The target is a YhbY family RNA-binding protein from a Spirochaetota bacterium.

Target sequence: MNSIPRKKIKYLKACAHGMKPVVLIGKNGLSQAVLNAIDEVLLSHELIKIKFIDCKEERRELAQQIVEKTGSSLVTMIGNVLIIYRQHPEAEKRQYELAAM

Starting nanobody, numbered sequentially along the chain: QVKLQQSGGGLVQPGGSLRLSCAASESVSSLDRMGWYRQAPGNQRELVATIRSGDRTKYADSVKGRFTISRDNAKNTVYLQMNNLEPGDTAVYYCNLLRWDERSIIGDYWGQGTQVTVSS

Folding the sequences together gives this model.
């Protein structure tokens, strides 16, 4: 079970409010190159928005693949926007204080 | 559509060197990400190295210190210098271009692949 506790999800949703999507994904789907790009963005920002464009029917499967293949956690999916979180492995570089919630 | 033309593979002995090249048929923006991936038989395609604006590079742990990625935007070309090759580097190497328009990946292009074989 890779779900984030509800209190922490609420905190992360609030942090993501107003963020712009950092990756836009179209109907061509996911390649290893796209997944690696997402991995780099997660490492840099931990909490990101991904927007799906013109792939309405596929977006749930694509979101699941992204979460699984990047080892991230689902925060939420609102319409065509996916919000995911992956904690930086080095504690000193972490940008979100989830342990004190 | 962007075509990626690869060259430079071949057979080499352990400890040897090879240089791979990949030329794009269209101009490559400094925002575009270019990279090299490889696939050995029975395995999934895996990252080797990527390069983007500001000479920002990333390497797989297995090739750090041995491989160097570089790009020449004027020639729309990315290179992979492979030194101290090992049998585990044997694979088909694929060039990739992720084309960006602001925040969108608008293109995901792959070269035809080139065989690199490291064998005594």
């Amino acid at each position: 079970m890779n779900s984030i506790p509800r209190k922490k999800i609420k905190y992360l949703k609030a942090c993501a409010h107003g963020m712009k999507p950092v990756v836009l994904i179209g109907k061509n789907g996911l390649s290893q190159a796209v997944l690696n790009a997402i991995d780099e963005v997660l490492l840099s920002h931990e909490l990101i928005k991904i927007k799906f464009i013109d792939c309405k029917e596929e977006r749930r499967e694509l979101a699941q693949q992204i979460v699984e293949k990047t080892g991230s956690s689902l925060v939420t999916m609102i319409g065509n926007v996916l919000i995911i979180y992956r904690q930086h492995p080095e504690a000193e570089k972490r940008q979100y204080e989830l342990a004190a919630m | 559509q962007v075509k990626l033309q690869q060259s430079g593979g071949g057979l080499v002995q352990p400890g040897g060197s090879l240089r791979l090249s990949c030329a794009a048929s269209e101009s490559v923006s400094s925002l575009d990400r270019m990279g090299w991936y490889r696939q050995a038989p029975g395995n999934q395609r895996e990252l080797v190295a990527t390069i983007r604006s500001g000479d920002r590079t990333k390497y797989a742990d297995s090739v750090k210190g041995r491989f160097t990625i570089s790009r020449d935007n004027a020639k729309n070309t990315v290179y992979l210098q492979m030194n101290n090759l090992e049998p585990g580097d044997t694979a088909v190497y694929y060039c990739n271009l992720l084309r960006w328009d602001e925040r969108s990946i608008i293109g995901d292009y792959w070269g035809q692949g080139t065989q690199v074989t490291v064998s005594s």

All structures and binding effects here are model predictions, so experiments might show something different.

How is binding affected by D108Y in the binder's CDR3?

Prediction: Negatively. Asp108 hydrogen-bonds to the target's Ser31, whereas the tyrosine variant cannot be placed reliably on the target. A large, neutral ring may be a poor stand-in for a compact carboxylate. The starting sequence remains the working design.

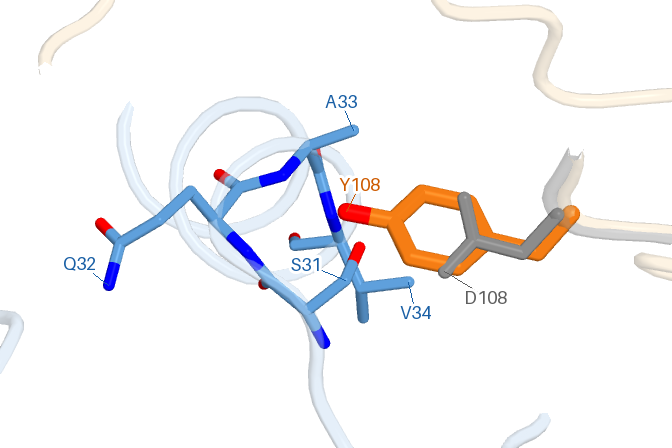
D108Y near target Ser31 and Val34, with the variant laid onto the earlier pose and the old side chain in gray, the new in orange and target residues in blue. These views use one predicted model apiece and draw its polar contacts as dashes; only those that persist from model to model count as bonds in the text.

After L98F, also in CDR3, how well does the nanobody bind?

Prediction: Probably less well than before. Leu98 rests against Ala33 in a target helix, and with phenylalanine the binding arrangement becomes uncertain. The rigid ring may need more room than this spot offers, and leucine stays.

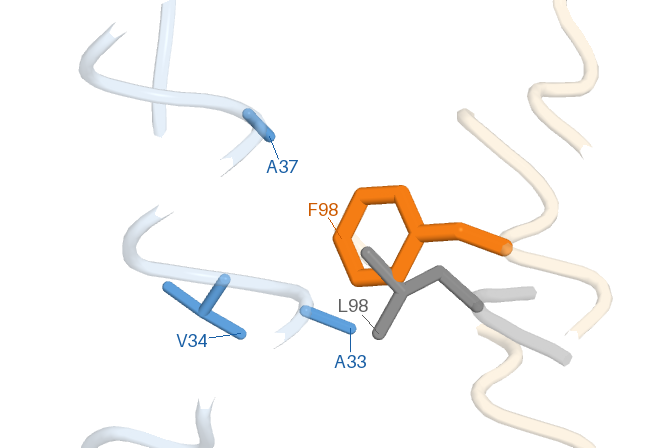
L98F beside target Ala33, Val34 and Ala37.

In which direction does D108S push binding?

Prediction: Downward. Serine could in principle replace aspartate's hydrogen bond to target Ser31, but no dependable pose emerges. It is shorter and uncharged, suggesting that polarity alone is not enough. Asp108 is retained.

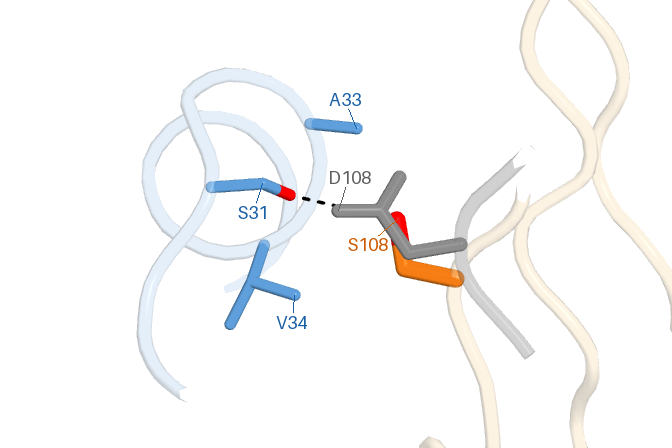
D108S with target Ser31, Ala33 and Val34.

Is the CDR3 variant S104M better than, worse than or the same as the working design?

Prediction: Better. Ser104 only grazes Leu24 on a target strand, while methionine packs against it. A longer, flexible, nonpolar side chain plausibly covers hydrophobic surface that serine leaves exposed. S104M enters the working design.

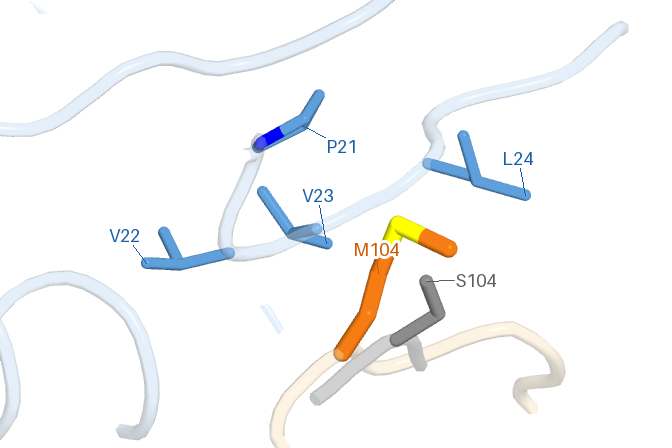
S104M along target Pro21 to Leu24, with the old binder laid onto the new pose.

How does M104F alter the way the binder recognises the target?

Prediction: Recognition worsens. Phenylalanine lies against the target's Pro21 and Val22, giving up methionine's packing on Leu24. The ring seems less suited to that patch than an aliphatic chain, so Met104 is kept.

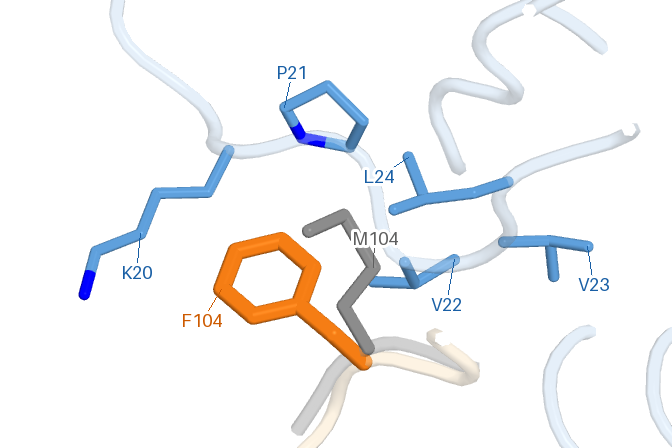
M104F along target Lys20 to Leu24.

How is binding affected by L98I?

Prediction: Very negatively. In the working design, Leu98 contacts target Ala33 and Val34; with isoleucine, the complex has no convincing arrangement. These side chains are the same size, so isoleucine's branch next to the backbone may be the difficulty. The substitution is dropped.

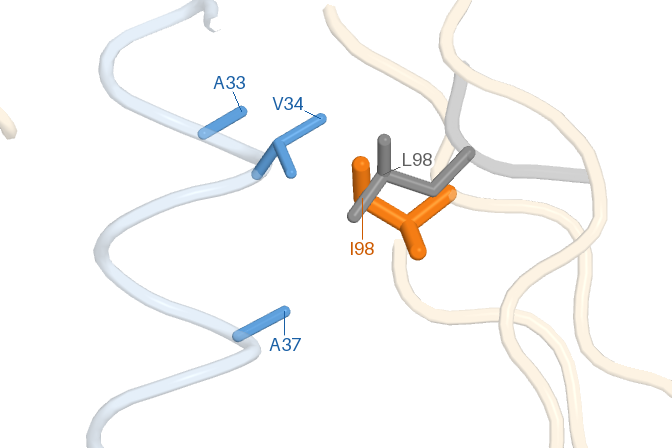
L98I facing target Ala33, Val34 and Ala37.

After I105F in CDR3, how well does the nanobody bind?

Prediction: Probably far less well. Ile105 forms a backbone-to-backbone hydrogen bond with target Leu24, but the phenylalanine variant finds no clear position. Phenylalanine has the same backbone groups, so its bulk may keep the chains from lining up. It is not adopted.

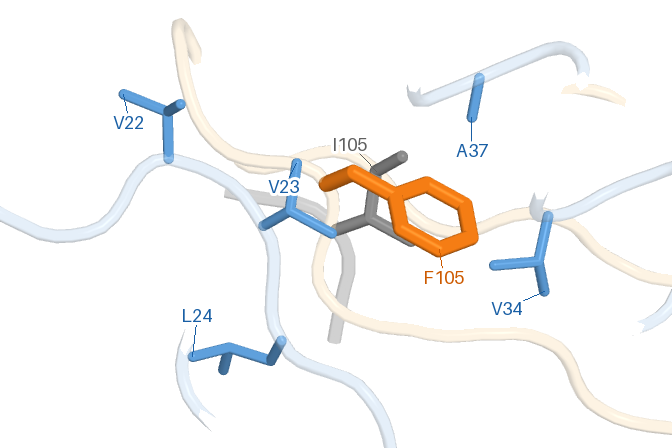
I105F near target Val22 to Leu24, Val34 and Ala37.

In which direction does N96P, at the base of CDR3, push binding?

Prediction: Sharply downward. Asn96 only brushes target Ala33, yet proline leaves the whole pose in doubt. So light a contact hardly explains this. Proline removes a backbone NH and restricts the chain, which may distort the loop's support. Asn96 stays.

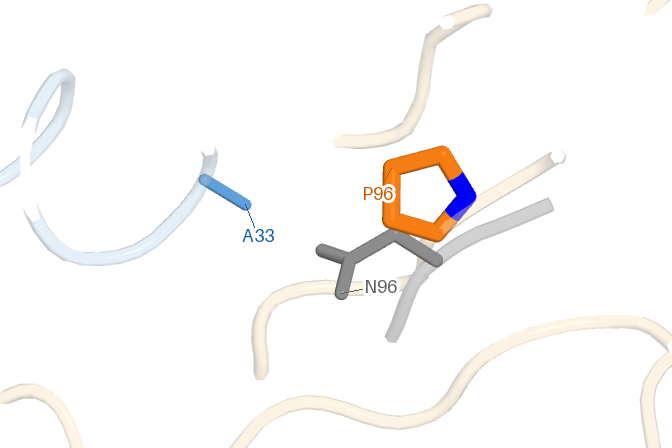
N96P near target Ala33.

Is the D108E variant better than, worse than or the same as the working design?

Prediction: Worse. Glutamate preserves both the charge and the hydrogen bond to target Ser31, but the binder's framework Trp110 no longer packs on that serine. The extra methylene may shift the local fit. Aspartate remains, having outdone larger, smaller and like-charged replacements.

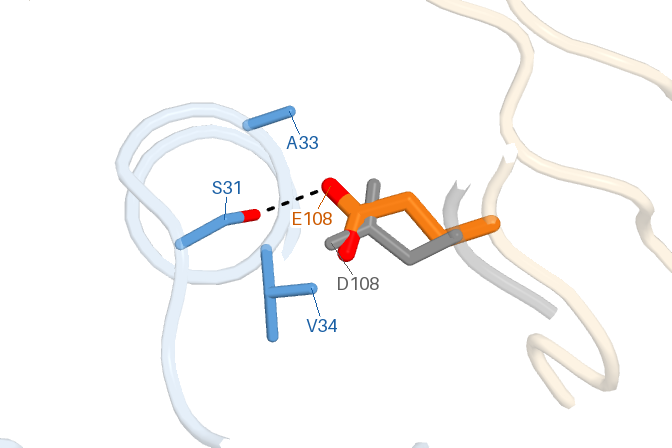
D108E beside target Ser31, Ala33 and Val34.

How does I105N alter recognition of the target?

Prediction: Recognition worsens. Isoleucine's backbone bond to target Leu24 gives way to an unresolved pose. Asparagine's polar amide probably sits poorly by this hydrophobic stretch of the target, and the substitution is set aside.

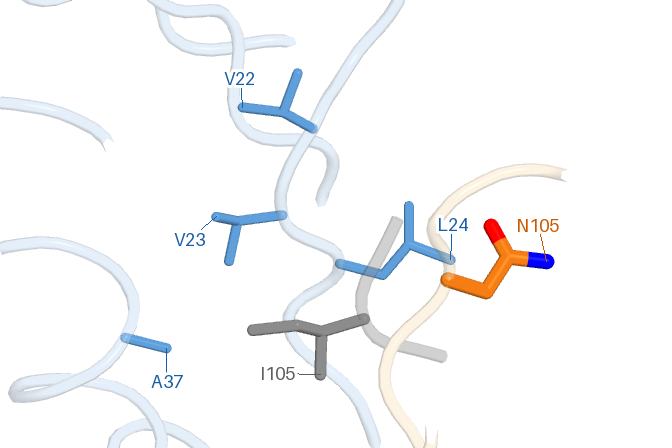
I105N with target Val22 to Leu24 and Ala37.

How is binding affected by I105L?

Prediction: Very positively. Leucine keeps the backbone hydrogen bond to target Leu24, adds backbone bonding to Val22, and packs on Val23 and Val34. Elsewhere, the binder's Asp108 gains a backbone hydrogen bond to target Asn28. Moving the branch one carbon outward seems to let the side chain settle between strand and helix while the backbones pair more fully. I105L joins S104M in the working design.

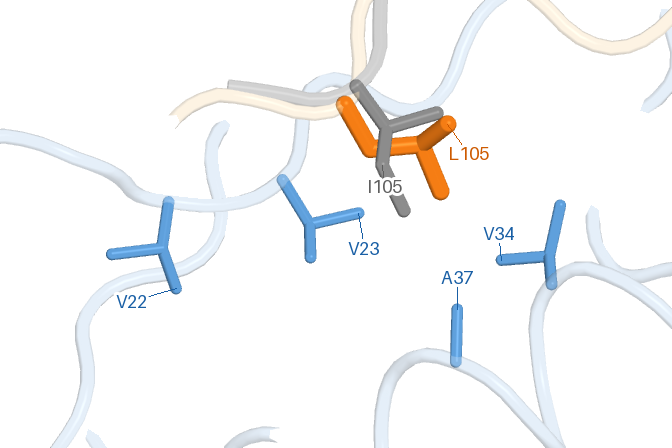
I105L among target Val22, Val23, Val34 and Ala37.

After I106T, at the next CDR3 position, how well does the nanobody bind?

Prediction: Probably about as well as before. Both isoleucine and threonine pack on target Leu24. Threonine is smaller and more polar but also branches at the beta carbon, which may be sufficient here. With no clear gain, Ile106 stays.

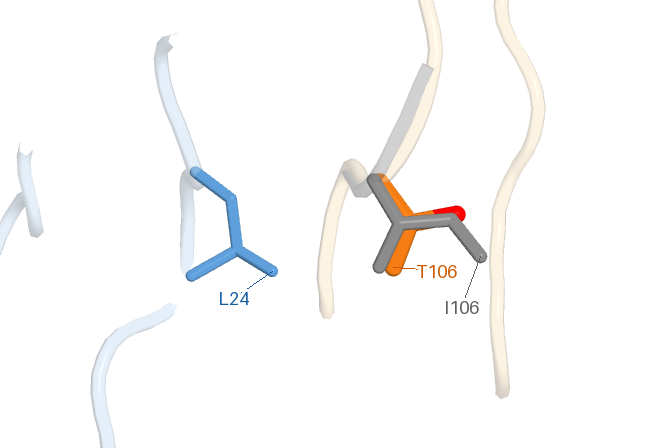
I106T against target Leu24.

In which direction does W100S in CDR3 push binding?

Prediction: Steeply downward. Trp100 makes only glancing contact with target Val22, Ala37 and Val41, and serine has no lasting contact at all. The penalty is larger than those touches suggest. The indole may shield nonpolar surface or brace CDR3, and it is retained.

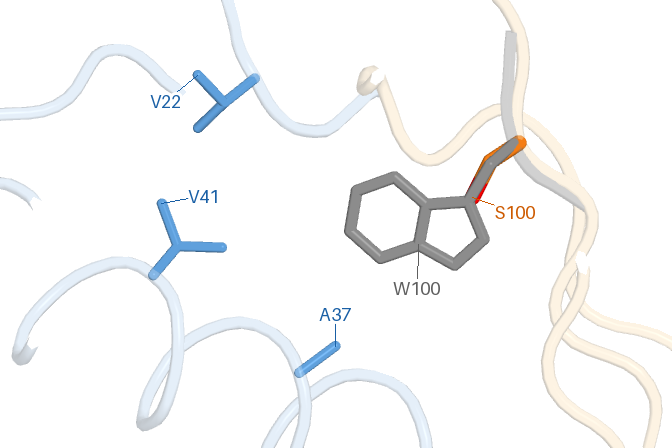
W100S near target Val22, Ala37 and Val41.

Is the L105T variant better than, worse than or the same as the working design?

Prediction: Much worse. Leucine bonds to the backbone of target Val22 and Leu24 and packs on Val23 and Val34, while the threonine variant cannot be positioned with confidence. Short, polar and beta-branched, threonine probably fails to fill leucine's hydrophobic niche. Leu105 stays.

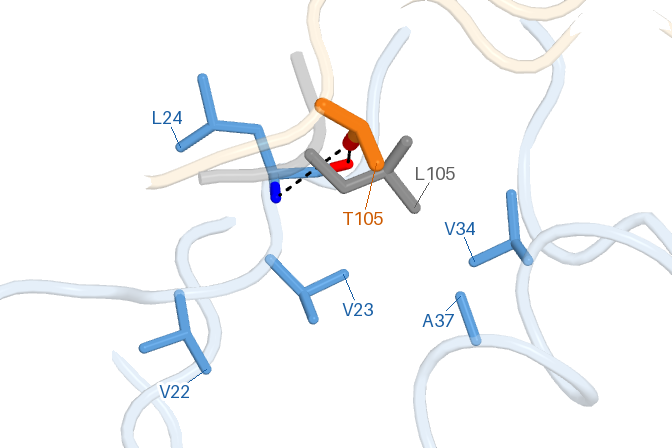
L105T among target Val22 to Leu24, Val34 and Ala37.

How does L98I alter recognition now that Leu105 is present?

Prediction: Recognition worsens greatly. Isoleucine packs on target Ala33 just as leucine does, and the binder's Trp100 gains packing on target Val41. However, the binder's Leu105 loses its contact with target Val34. Beta-branching at 98 may unsettle the neighbouring packing, so Leu98 is kept.

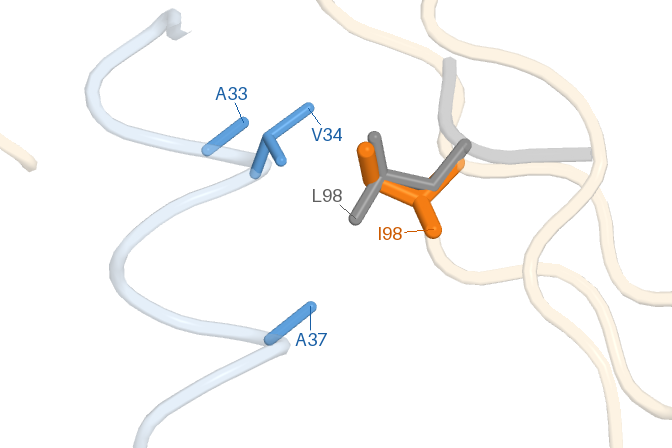
L98I beside target Ala33, Val34 and Ala37.

How is binding affected by I106L?

Prediction: Negatively. Either side chain packs on target Leu24, so the contacts do not explain the decline. Since threonine is tolerated, this position may prefer beta-branching, which favors an extended backbone. The working design keeps isoleucine.

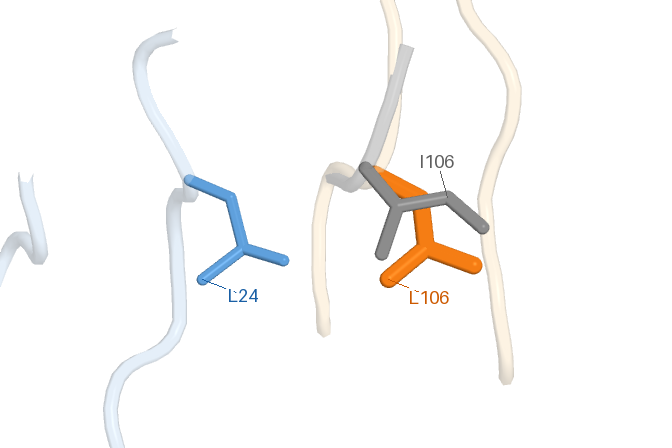
I106L against target Leu24.

After M104F, this time alongside Leu105, how well does the nanobody bind?

Prediction: Probably much less well. Met104 now lies across target Val22 and Leu24, and phenylalanine leaves no trustworthy pose. The more closely paired backbones may give the ring less freedom to move aside. Methionine remains.

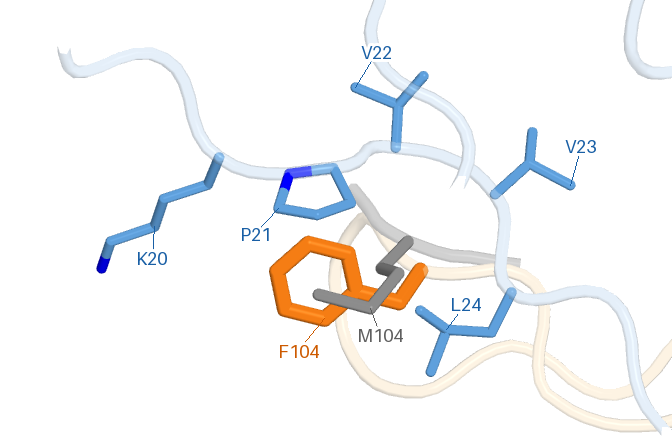
M104F near target Lys20 to Leu24.

In which direction does L98S push binding?

Prediction: Neither way; it stays about level. Leucine's packing on target Ala33 fades to a light touch with serine, while the binder's Trp100 now packs on target Ala37, perhaps compensating. Position 98 appears to accept a smaller residue more readily than a ring or a beta-branch. Leu98 is carried forward.

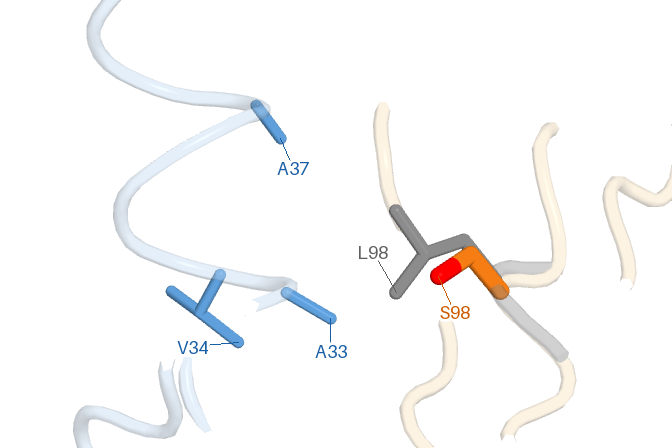
L98S facing target Ala33, Val34 and Ala37.

Is the M104I variant better than, worse than or the same as the working design?

Prediction: About the same. Isoleucine packs on target Val22 and Leu24, as methionine does. This patch seems content with either aliphatic shape, though it disfavors phenylalanine. Met104 is left in place.

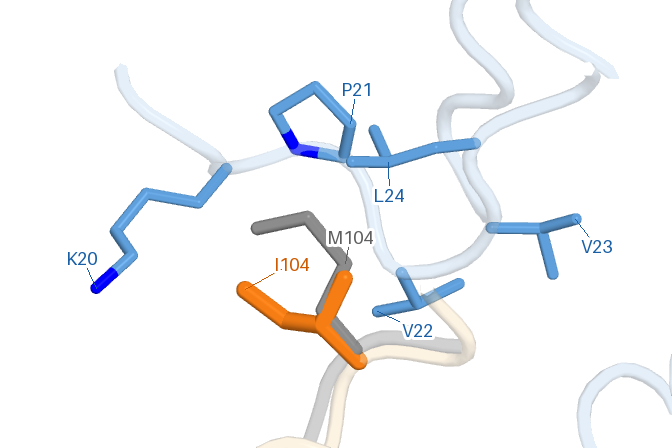
M104I along target Lys20 to Leu24.

The best design overall carries S104M+I105L. It is predicted to bind far better than the starting nanobody, with a confidently modelled interface.

Final sequence: QVKLQQSGGGLVQPGGSLRLSCAASESVSSLDRMGWYRQAPGNQRELVATIRSGDRTKYADSVKGRFTISRDNAKNTVYLQMNNLEPGDTAVYYCNLLRWDERMLIGDYWGQGTQVTVSS

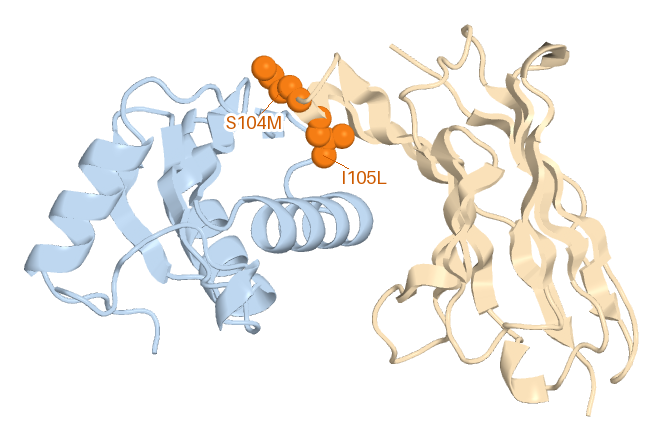
The whole final complex, with the target in pale blue, the binder in pale orange and the side chains changed by S104M+I105L as orange spheres.

The predictions favor a binder whose CDR3 pairs its backbone with the target's Val22 to Leu24 and covers the nonpolar side chains nearby. Leucine at binder position 105 is central, packing on target Val23 and Val34; isoleucine, phenylalanine, asparagine and threonine all fare worse. On either side, position 104 suits methionine or isoleucine against target Val22 and Leu24, and position 106 suits beta-branched isoleucine or threonine against Leu24.

Along the target helix, the predictions favor aspartate at binder position 108, which hydrogen-bonds to target Ser31 and Asn28 and packs on Val34. Position 98, by target Ala33, accepts leucine or serine, and the binder's Trp100 is worth keeping despite its light contacts. The binder's Arg33 and Arg52 form salt bridges with target Glu40. Its Tyr37 packs on target Gln32 and Ala33 and hydrogen-bonds to Asn36, and its Trp110 packs on target Ser31 and Ala33. These arginines and framework aromatics are present from the start and are never substituted, so their importance is untested.

The predictions argue against aromatic rings at binder positions 98, 104, 105 and 108, polar side chains at 105, and proline at 96. They also disfavor shrinking Trp100 to serine, or shortening or lengthening Asp108. Leucine and isoleucine should not be treated as interchangeable: the modelled interface prefers leucine at 98 and 105, and isoleucine at 106.